A minibinder series against the hydrogenase transcriptional regulatory protein HupR1

The target is HupR1 from Planctomycetia, possibly a single domain of the protein: MNKPDRPPILLIDDEPEILQSLKGLLRREFTLHTADSGQQALEILEREPVHVVMTDQRMPEMTGTQLMAKVKKKFPDAVRIIFTGYADIKAVVDAINTGGLYRYLTKPWDPDELVQVLHQAASEYVRVMEQRRLNQELHEFVCDSCRFADEMKSSGALPPAFETFASRGQAMRERLAPFLDS

The starting design is a 70-residue minibinder: SQSEDVEELLYFFYILVKKTPDEEIKRDLAEIEEKFRNGADDDEVEELVREFAKKFKRRERERYEREAAQ

The two are predicted to dock like this:
């Protein structure tokens, strides 16, 4: 497994005592960044490597779900978690069901559950990044294979299996395209 | 150290219990804090805190459910 020894986590809450409490609990197992607003969180994401983003739902100016919509668009590899009170669970579950969040946690936090969920999220980041890298390498191989097939077609010397090879290469390239960012 | 781990765990809950009106939960945490100050074994205190965490989460859920039902 290629997970860092202390995965980088961004914690967002507008209450300083909450951030201080979470830092005390989590700093031995994670590299921590903290933000007191959604705007500050976006600024940190522009300049720091962050694997997991965990935000409070109720914040002034920008809610957790509003922040996570922006994070999904600009930083799609980051794993997104919201912590929320019971009154807000329905809105947060709706965000999970539409693919906007990895998970939610309810307050008050169980310390063991919180640490476990953050490690699971950090492992998810590694899995997603490795899958993206593999898809990119495969797409490059398939593109090279299609280029080679085009050159063979131009030469006029076609082995019996050539049409099958060329057709499969084209189909595979089309299947891979949606998984790539460029 | 192990004692620093227990202190951080107690501080974590000290901050969280400030946000609840549940006086039983506040008393429960204070009793655990007193046992720690009086030299109780770190493993014993951690187990007490784990049981406390389960109770706290359950009582908060129940309080929300009662308030929503009214």
């Amino acid at each position: 497994m290629n997970k860092p020894d202390r995965p980088p986590i961004l914690l967002i809450d507008d209450e300083p005592e909450i951030l201080q409490s979470l830092k005390g609990l989590l700093r031995r197992e994670f590299t921590l960044h903290t933000a007191d607003s959604g705007q500050q969180a976006l600024e940190i994401l522009e300049r720091e490597p962050v694997h997991v983003v965990m935000t409070d739902q109720r914040m002034p100016e920008m809610t957790g779900t509003q922040l996570m919509a922006k994070v999904k668009k600009k930083f799609p590899d980051a794993v997104r978690i919201i912590f929320t009170g019971y009154a807000d669970i329905k809105a947060v579950v709706d965000a999970i069901n539409t693919g906007g969040l990895y998970r939610y946690l309810t307050k008050p936090w169980d310390p063991d559950e919180l640490v476990q969920v953050l490690h699971q999220a950090a492992s998810e980041y590694v899995r997603v990044m490795e899958q993206r890298r593999l898809n990119q390498e495969l797409h490059e191989f398939v593109c090279d294979s299609c280029r080679f097939a085009d050159e063979m077609k131009s030469s006029g010397a076609l082995p019996p299996a050539f049409e099958t090879f060329a057709s499969r290469g084209q189909a595979m390239r089309e299947r891979l395209a949606p998984f790539l960012d460029s | 150290s192990q004692s620093e781990d227990v202190e951080e765990l107690l501080y974590f809950f000290y901050i969280l219990v400030k946000k609840t009106p549940d006086e039983e939960i506040k008393r429960d945490l204070a009793e655990i804090e007193e046992k720690f100050r009086n030299g109780a074994d770190d493993d014993e205190v951690e187990e007490l805190v784990r049981e406390f965490a389960k109770k706290f989460k359950r009582r908060e859920r129940e309080r929300y459910e009662r308030e929503a039902a009214q």

The site combines a target helix bearing Glu17, Ser21 and Leu25 with a stretch running from Thr106 to Asp112. The binder's first helix lies across both, with its Phe12 between them, its Asp5 and Glu8 near target Arg28, and its Lys18 and Lys19 near target Glu17 and Glu15. Its third helix passes over target Pro108 and reaches target Tyr86.

All structures and outcomes here are computed from a modeled interface, and none is measured. Each candidate is built on and compared with the parent sequence, the best design up to that point. Substitutions are always in the binder.

1. With glutamine in place of Ile15 and histidine in place of Glu60, the candidate underperforms badly in silico. In the parent, Ile15 rests against target Glu17 and Ser21, and Glu60 against target Pro108. The candidate cannot be placed reliably on the target, so its contacts are unknown. Disturbed packing on either helix could be responsible.

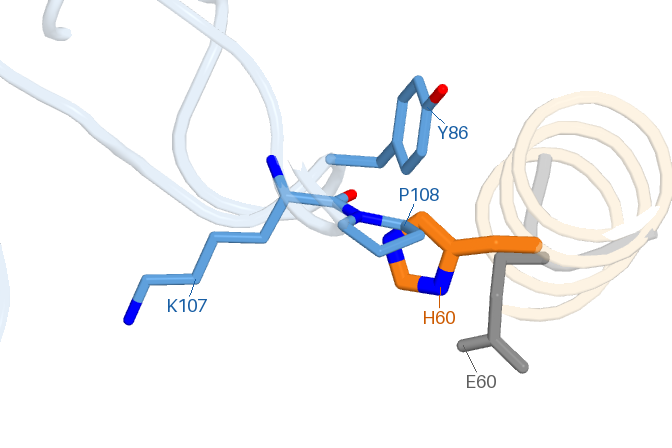
Histidine (orange) in place of Glu60 (gray), laid onto the parent's pose, with target Tyr86, Lys107 and Pro108 in blue. Here and below, any dashes link polar atoms that lie close in one sampled model; the text counts only contacts that most of the models share.

2. Serine in place of Glu8 and glycine in place of Leu9 are predicted to impair binding severely. Glu8 had touched target Gly24 and paired with target Arg28, while Leu9 covered target Pro111. No dependable binding mode emerges. Losing a charge, losing a hydrophobic side chain and loosening the helix with glycine are all plausible costs.

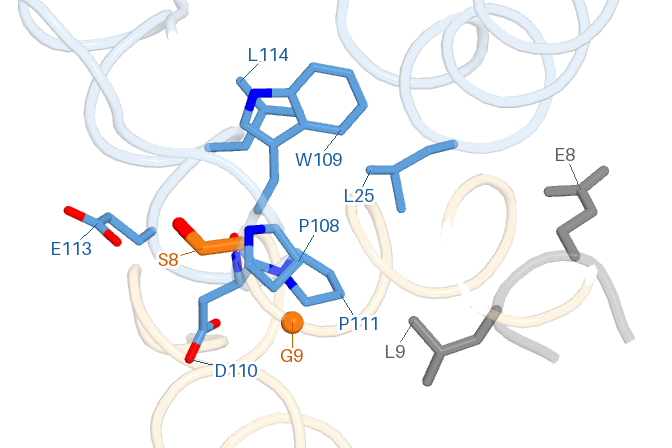
Serine in place of Glu8 and glycine in place of Leu9, laid onto the parent's pose, with target Leu25, Trp109 and Pro111.

3. With lysine in place of Phe12 and tryptophan in place of Glu60, predicted affinity decreases. The parent's Phe12 sits among target Ser21, Leu25, Trp109 and Pro111, a mostly nonpolar pocket where a charge would probably be costly. The new pose is uncertain, however, and a bulky tryptophan beside target Pro108 may also contribute.

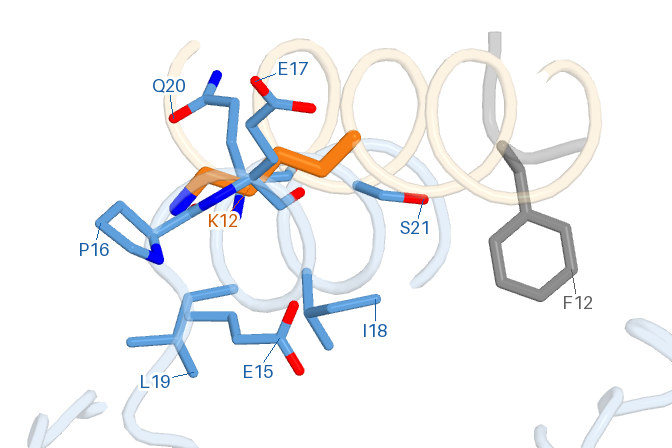
Lysine in place of Phe12, superposed on the parent's pose, with the target segment from Glu15 to Ser21.

4. Glutamine in place of Leu16 outperforms the parent sequence in silico by a wide margin. Leucine simply leaned on target Trp109. Glutamine keeps that contact, reaches target Pro108 and hydrogen bonds to the Trp109 backbone, while binder Ile15 picks up target Ile18. The amide probably satisfies a backbone polar group that leucine could only cover. This candidate becomes the parent sequence.

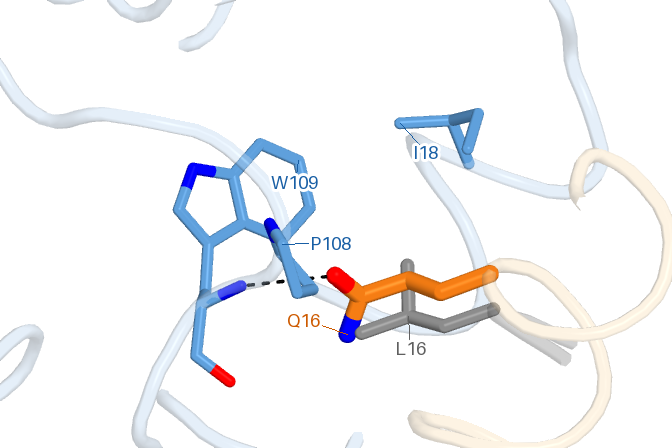
Glutamine in place of Leu16, with target Ile18, Pro108 and Trp109.

5. With isoleucine in place of Phe12, predicted affinity decreases sharply. Isoleucine still meets target Ser21 and Trp109 but no longer reaches target Leu25 or Pro111, and binder Tyr11 loses target Gln20. Hydrophobicity alone seems insufficient here, since a shorter, branched side chain does not span the pocket as the flat ring does.

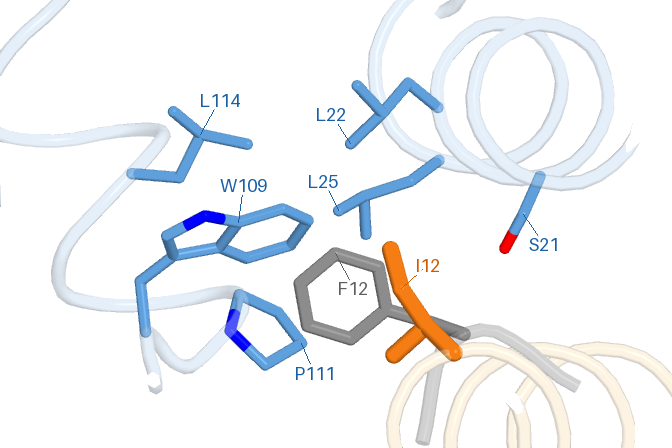
Isoleucine in place of Phe12, with target Ser21, Leu25, Trp109 and Pro111.

6. Tyrosine in place of Phe12 is predicted to impair binding greatly. It gives up target Leu25 and Pro111 and hydrogen bonds to the backbone of target Trp109, while binder Gln16 loses both its own bond to that backbone and its contact with target Pro108. The added hydroxyl appears to pull the ring out of position and compete with the glutamine.

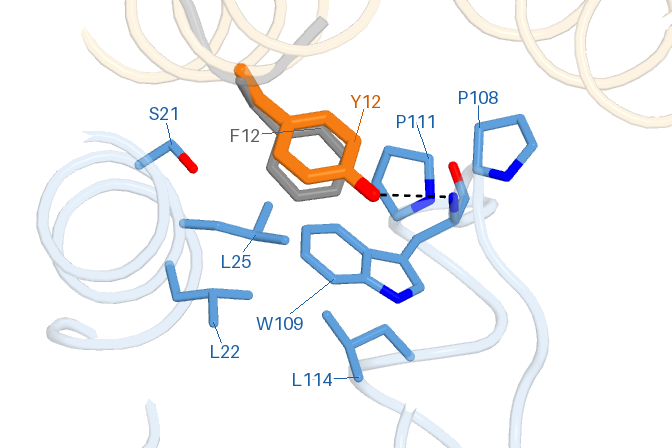
Tyrosine in place of Phe12, with target Ser21, Leu25, Pro108, Trp109 and Pro111.

7. The candidate with arginine in place of both Glu4 and Leu9 underperforms heavily in silico. Glu4 only grazed target Arg28, and Arg4 now puts a like charge beside it. Arg9 stays on target Pro111 and forms a salt bridge with target Asp112, but binder Arg50 loses that same partner. Repulsion, with little net gain from the exchanged bridge, could explain the result.

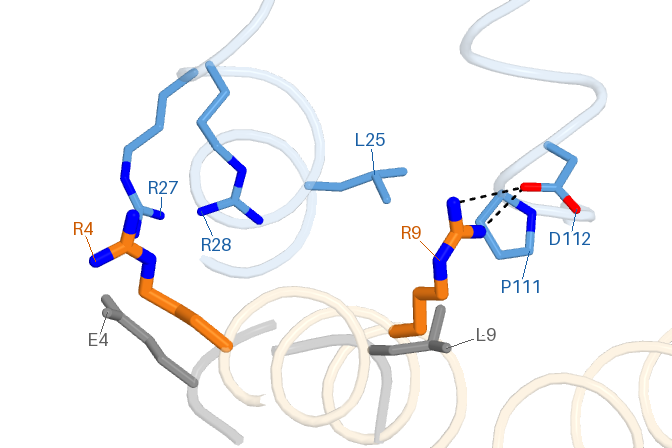
Arginine in place of Glu4 and Leu9, with target Arg27, Arg28, Pro111 and Asp112.

8. Valine in place of Tyr11, together with isoleucine in place of Arg61, brings a large decrease in predicted affinity. Tyr11 lay over target Gln20 and Ser21, whereas valine makes no lasting contact. Ile61 keeps arginine's contact with target Tyr86, but binder Lys57 loses its hydrogen bonds to the backbone of target Thr106 and Pro108. Both helices lose something, so the cost cannot be assigned to one substitution.

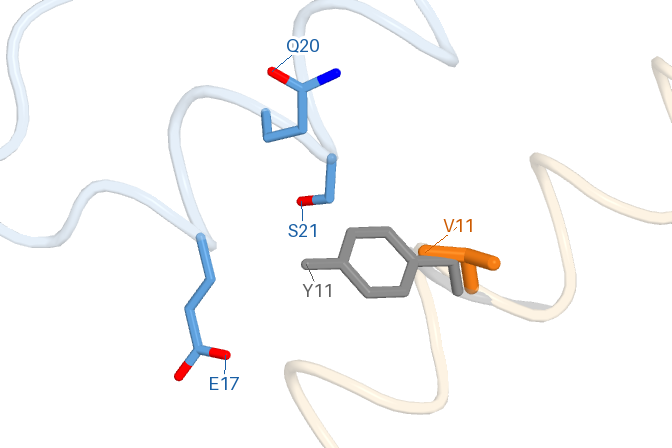
Valine in place of Tyr11, with target Glu17, Gln20 and Ser21.

9. Phenylalanine in place of Tyr11 leaves predicted affinity about the same. The ring covers target Gln20 and Ser21 as before, which suggests that the hydroxyl adds little. The parent sequence keeps its tyrosine.

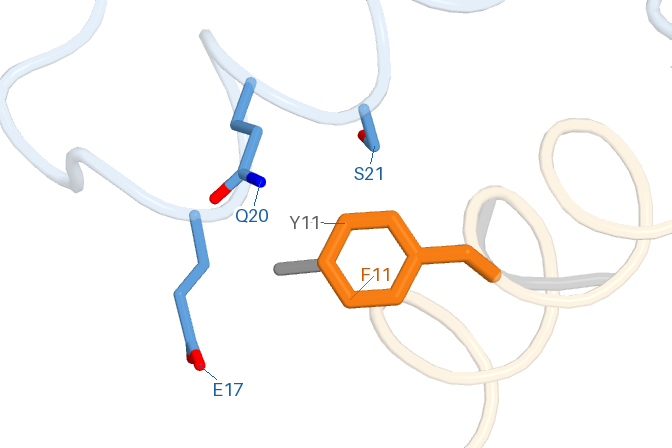
Phenylalanine in place of Tyr11, with target Glu17, Gln20 and Ser21.

10. Histidine in place of Phe12 and leucine in place of Phe56 are predicted to impair binding strongly. Histidine retains target Leu25, Trp109 and Pro111 and hydrogen bonds to target Ser21 and Trp109, and Leu56 stays on target Pro108. Around them, binder Glu8, Tyr11 and Lys57 lose target Gly24, Gln20 and the Thr106 backbone, respectively. Burying a polar ring may cost more than its bonds repay, though the smaller Leu56 could share the blame.

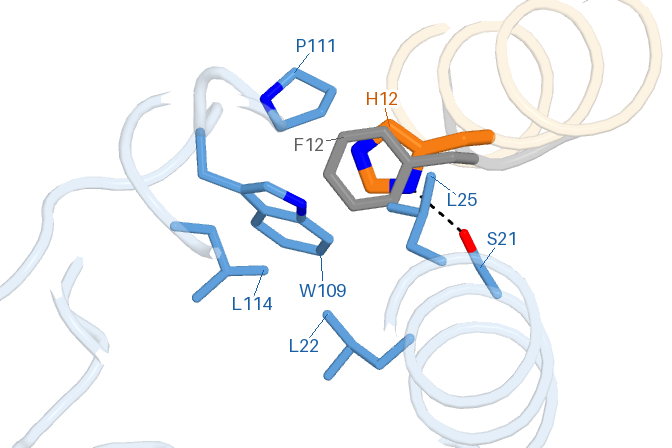
Histidine in place of Phe12, with target Ser21, Leu25, Trp109 and Pro111.

11. With tyrosine in place of Phe56 and aspartate in place of Glu60, the candidate underperforms markedly in silico. Both positions touch target Pro108 before and after. Binder Tyr11 loses target Gln20, and binder Lys57 gains a salt bridge to target Glu113. These modest shifts do not explain so large a drop.

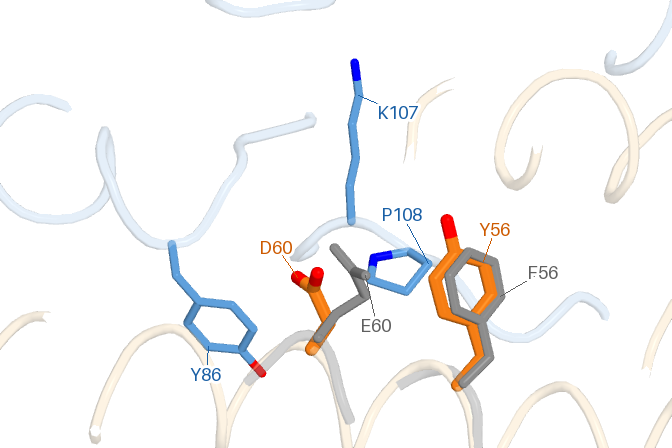
Tyrosine in place of Phe56 and aspartate in place of Glu60, with target Tyr86, Lys107 and Pro108.

12. Isoleucine in place of Asp5 and aspartate in place of Glu8 are predicted to improve binding. Position 5 trades its salt bridge with target Arg28 for packing against that residue. In this parent Glu8 pairs with target Arg27, whereas Asp8 engages both Arg27 and Arg28 and still touches target Gly24. The pair seems to add nonpolar contact while keeping the arginines compensated, and both substitutions are carried forward.

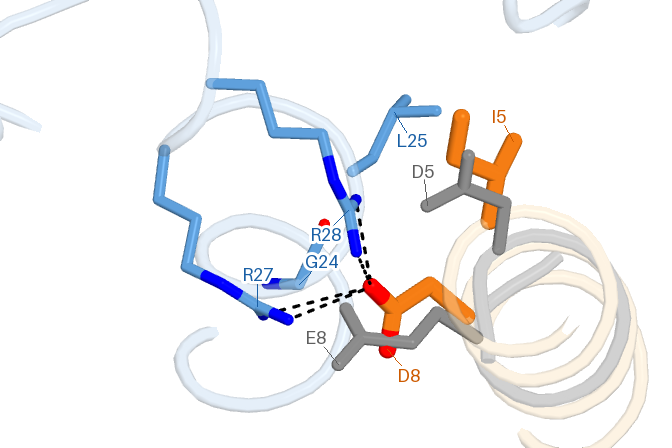
Isoleucine in place of Asp5 and aspartate in place of Glu8, with target Gly24, Leu25, Arg27 and Arg28.

13. With leucine in place of Phe13 and valine in place of Ile15, predicted affinity increases. Phe13 lay on target Pro111; leucine only brushes target Trp109, and binder Ala53 now meets the proline. Val15 keeps isoleucine's contacts with target Glu17, Ile18 and Ser21, while binder Tyr64 leaves target Ala87. Smaller side chains may let the helices seat more comfortably, though neither change is tested alone. Both enter the parent sequence.

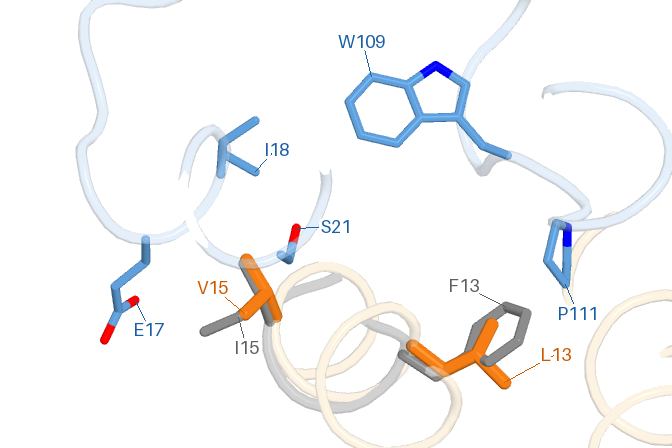
Leucine in place of Phe13 and valine in place of Ile15, with target Glu17, Ile18, Ser21, Trp109 and Pro111.

14. The candidate with glutamine in place of Glu4 and aspartate in place of Arg61 roughly matches the parent in silico. Position 4 stays at the fringe, skimming target Arg27 and Arg28. Position 61 exchanges packing against target Tyr86 for a hydrogen bond to it. Both sites appear to allow some latitude, and neither substitution is kept.

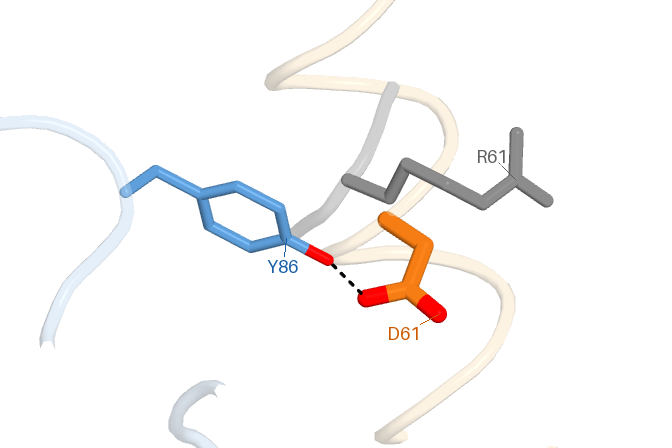
Aspartate in place of Arg61, with target Tyr86.

15. Arginine in place of Glu4 and phenylalanine in place of Leu9 are predicted to impair binding. Arg4 brings its positive charge close to target Arg27 and Arg28, and position 9 shifts from target Pro111 to target Leu25. Repulsion would fit both candidates carrying Arg4, but each also replaces Leu9, so the causes remain entangled.

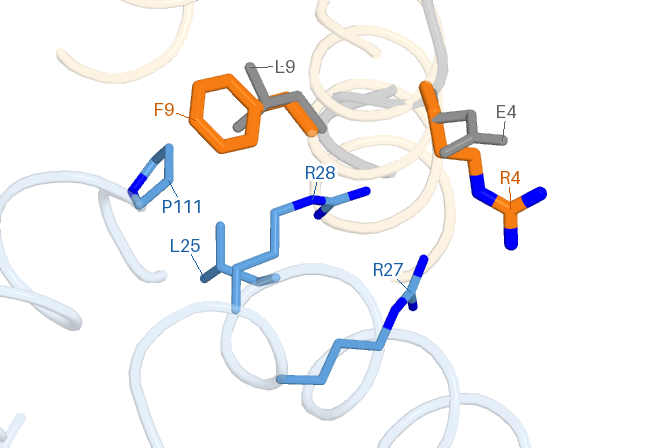
Arginine in place of Glu4 and phenylalanine in place of Leu9, with target Leu25, Arg27, Arg28 and Pro111.

16. Phenylalanine in place of Tyr11, now on the updated parent, makes no appreciable difference to predicted affinity. The ring keeps target Gln20 and Ser21 and also touches target Glu17. Once more the hydroxyl looks dispensable, and tyrosine stays.

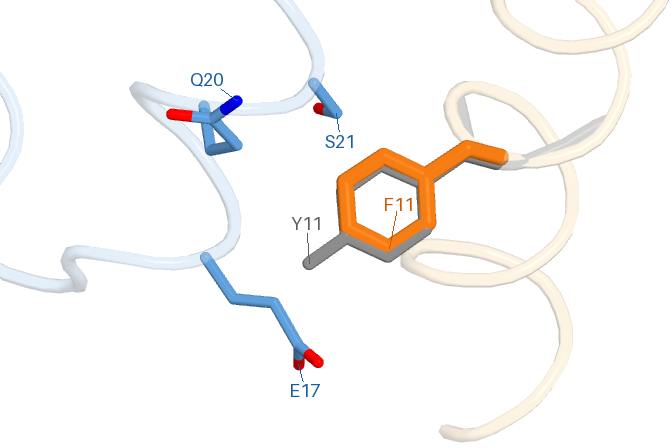
Phenylalanine in place of Tyr11, beside target Glu17, Gln20 and Ser21.

17. Tyrosine in place of Gln16 underperforms in silico. The ring retains target Pro108 and Trp109 and extends to target Ile18 and Lys107, but the hydrogen bond to the Trp109 backbone disappears, and binder Lys57 no longer leans on Pro108. As with leucine at this position, packing apparently cannot replace a well-placed amide. Gln16 stays.

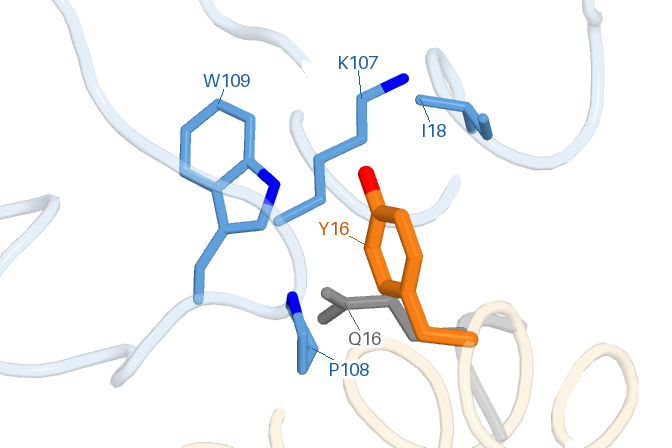
Tyrosine in place of Gln16, with target Ile18, Lys107, Pro108 and Trp109.

The best design overall is candidate 13: SQSEIVEDLLYFLYVQVKKTPDEEIKRDLAEIEEKFRNGADDDEVEELVREFAKKFKRRERERYEREAAQ

It differs from the start by Ile5, Asp8, Leu13, Val15 and Gln16. It far outperforms the starting design in silico, and its interface is modeled with confidence.

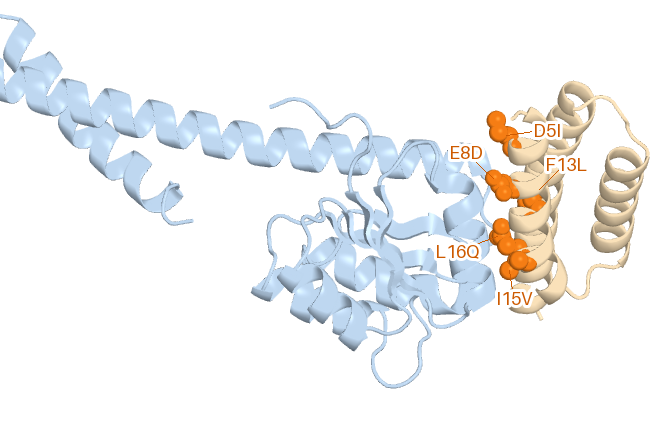
The final complex, with the target in pale blue, the binder in pale orange and the side chains that differ from the start as orange spheres.

The predictions favor a binder centered on positions 12 and 16, where single substitutions give the clearest evidence. Position 12 wants phenylalanine, which in the final model fills the pocket of target Ser21, Leu25, Trp109, Pro111 and Leu114. Isoleucine and tyrosine fare much worse there, and lysine and histidine appear only in losing pairs. Position 16 favors glutamine, bonded to the backbone of target Trp109, over leucine or tyrosine. Nearby, position 11 accepts either tyrosine or phenylalanine.

The remaining preferences rest on paired substitutions and modeled contacts, so they are less certain. On the first helix, the predictions favor Leu13 with Val15, Ile5 with Asp8 facing target Arg27 and Arg28, and Leu9 kept on target Pro111, while Lys18 and Lys19 complement target Glu17 and Glu15. On the third helix, they favor keeping Phe56 and Glu60 against target Pro108, alongside Lys57 bonded to the target backbone and Arg50 paired with target Asp112. The changes to avoid are positive charge beside the target's arginines, polar groups in the phenylalanine pocket, and new hydrogen bonds or salt bridges that merely take a partner from another binder residue.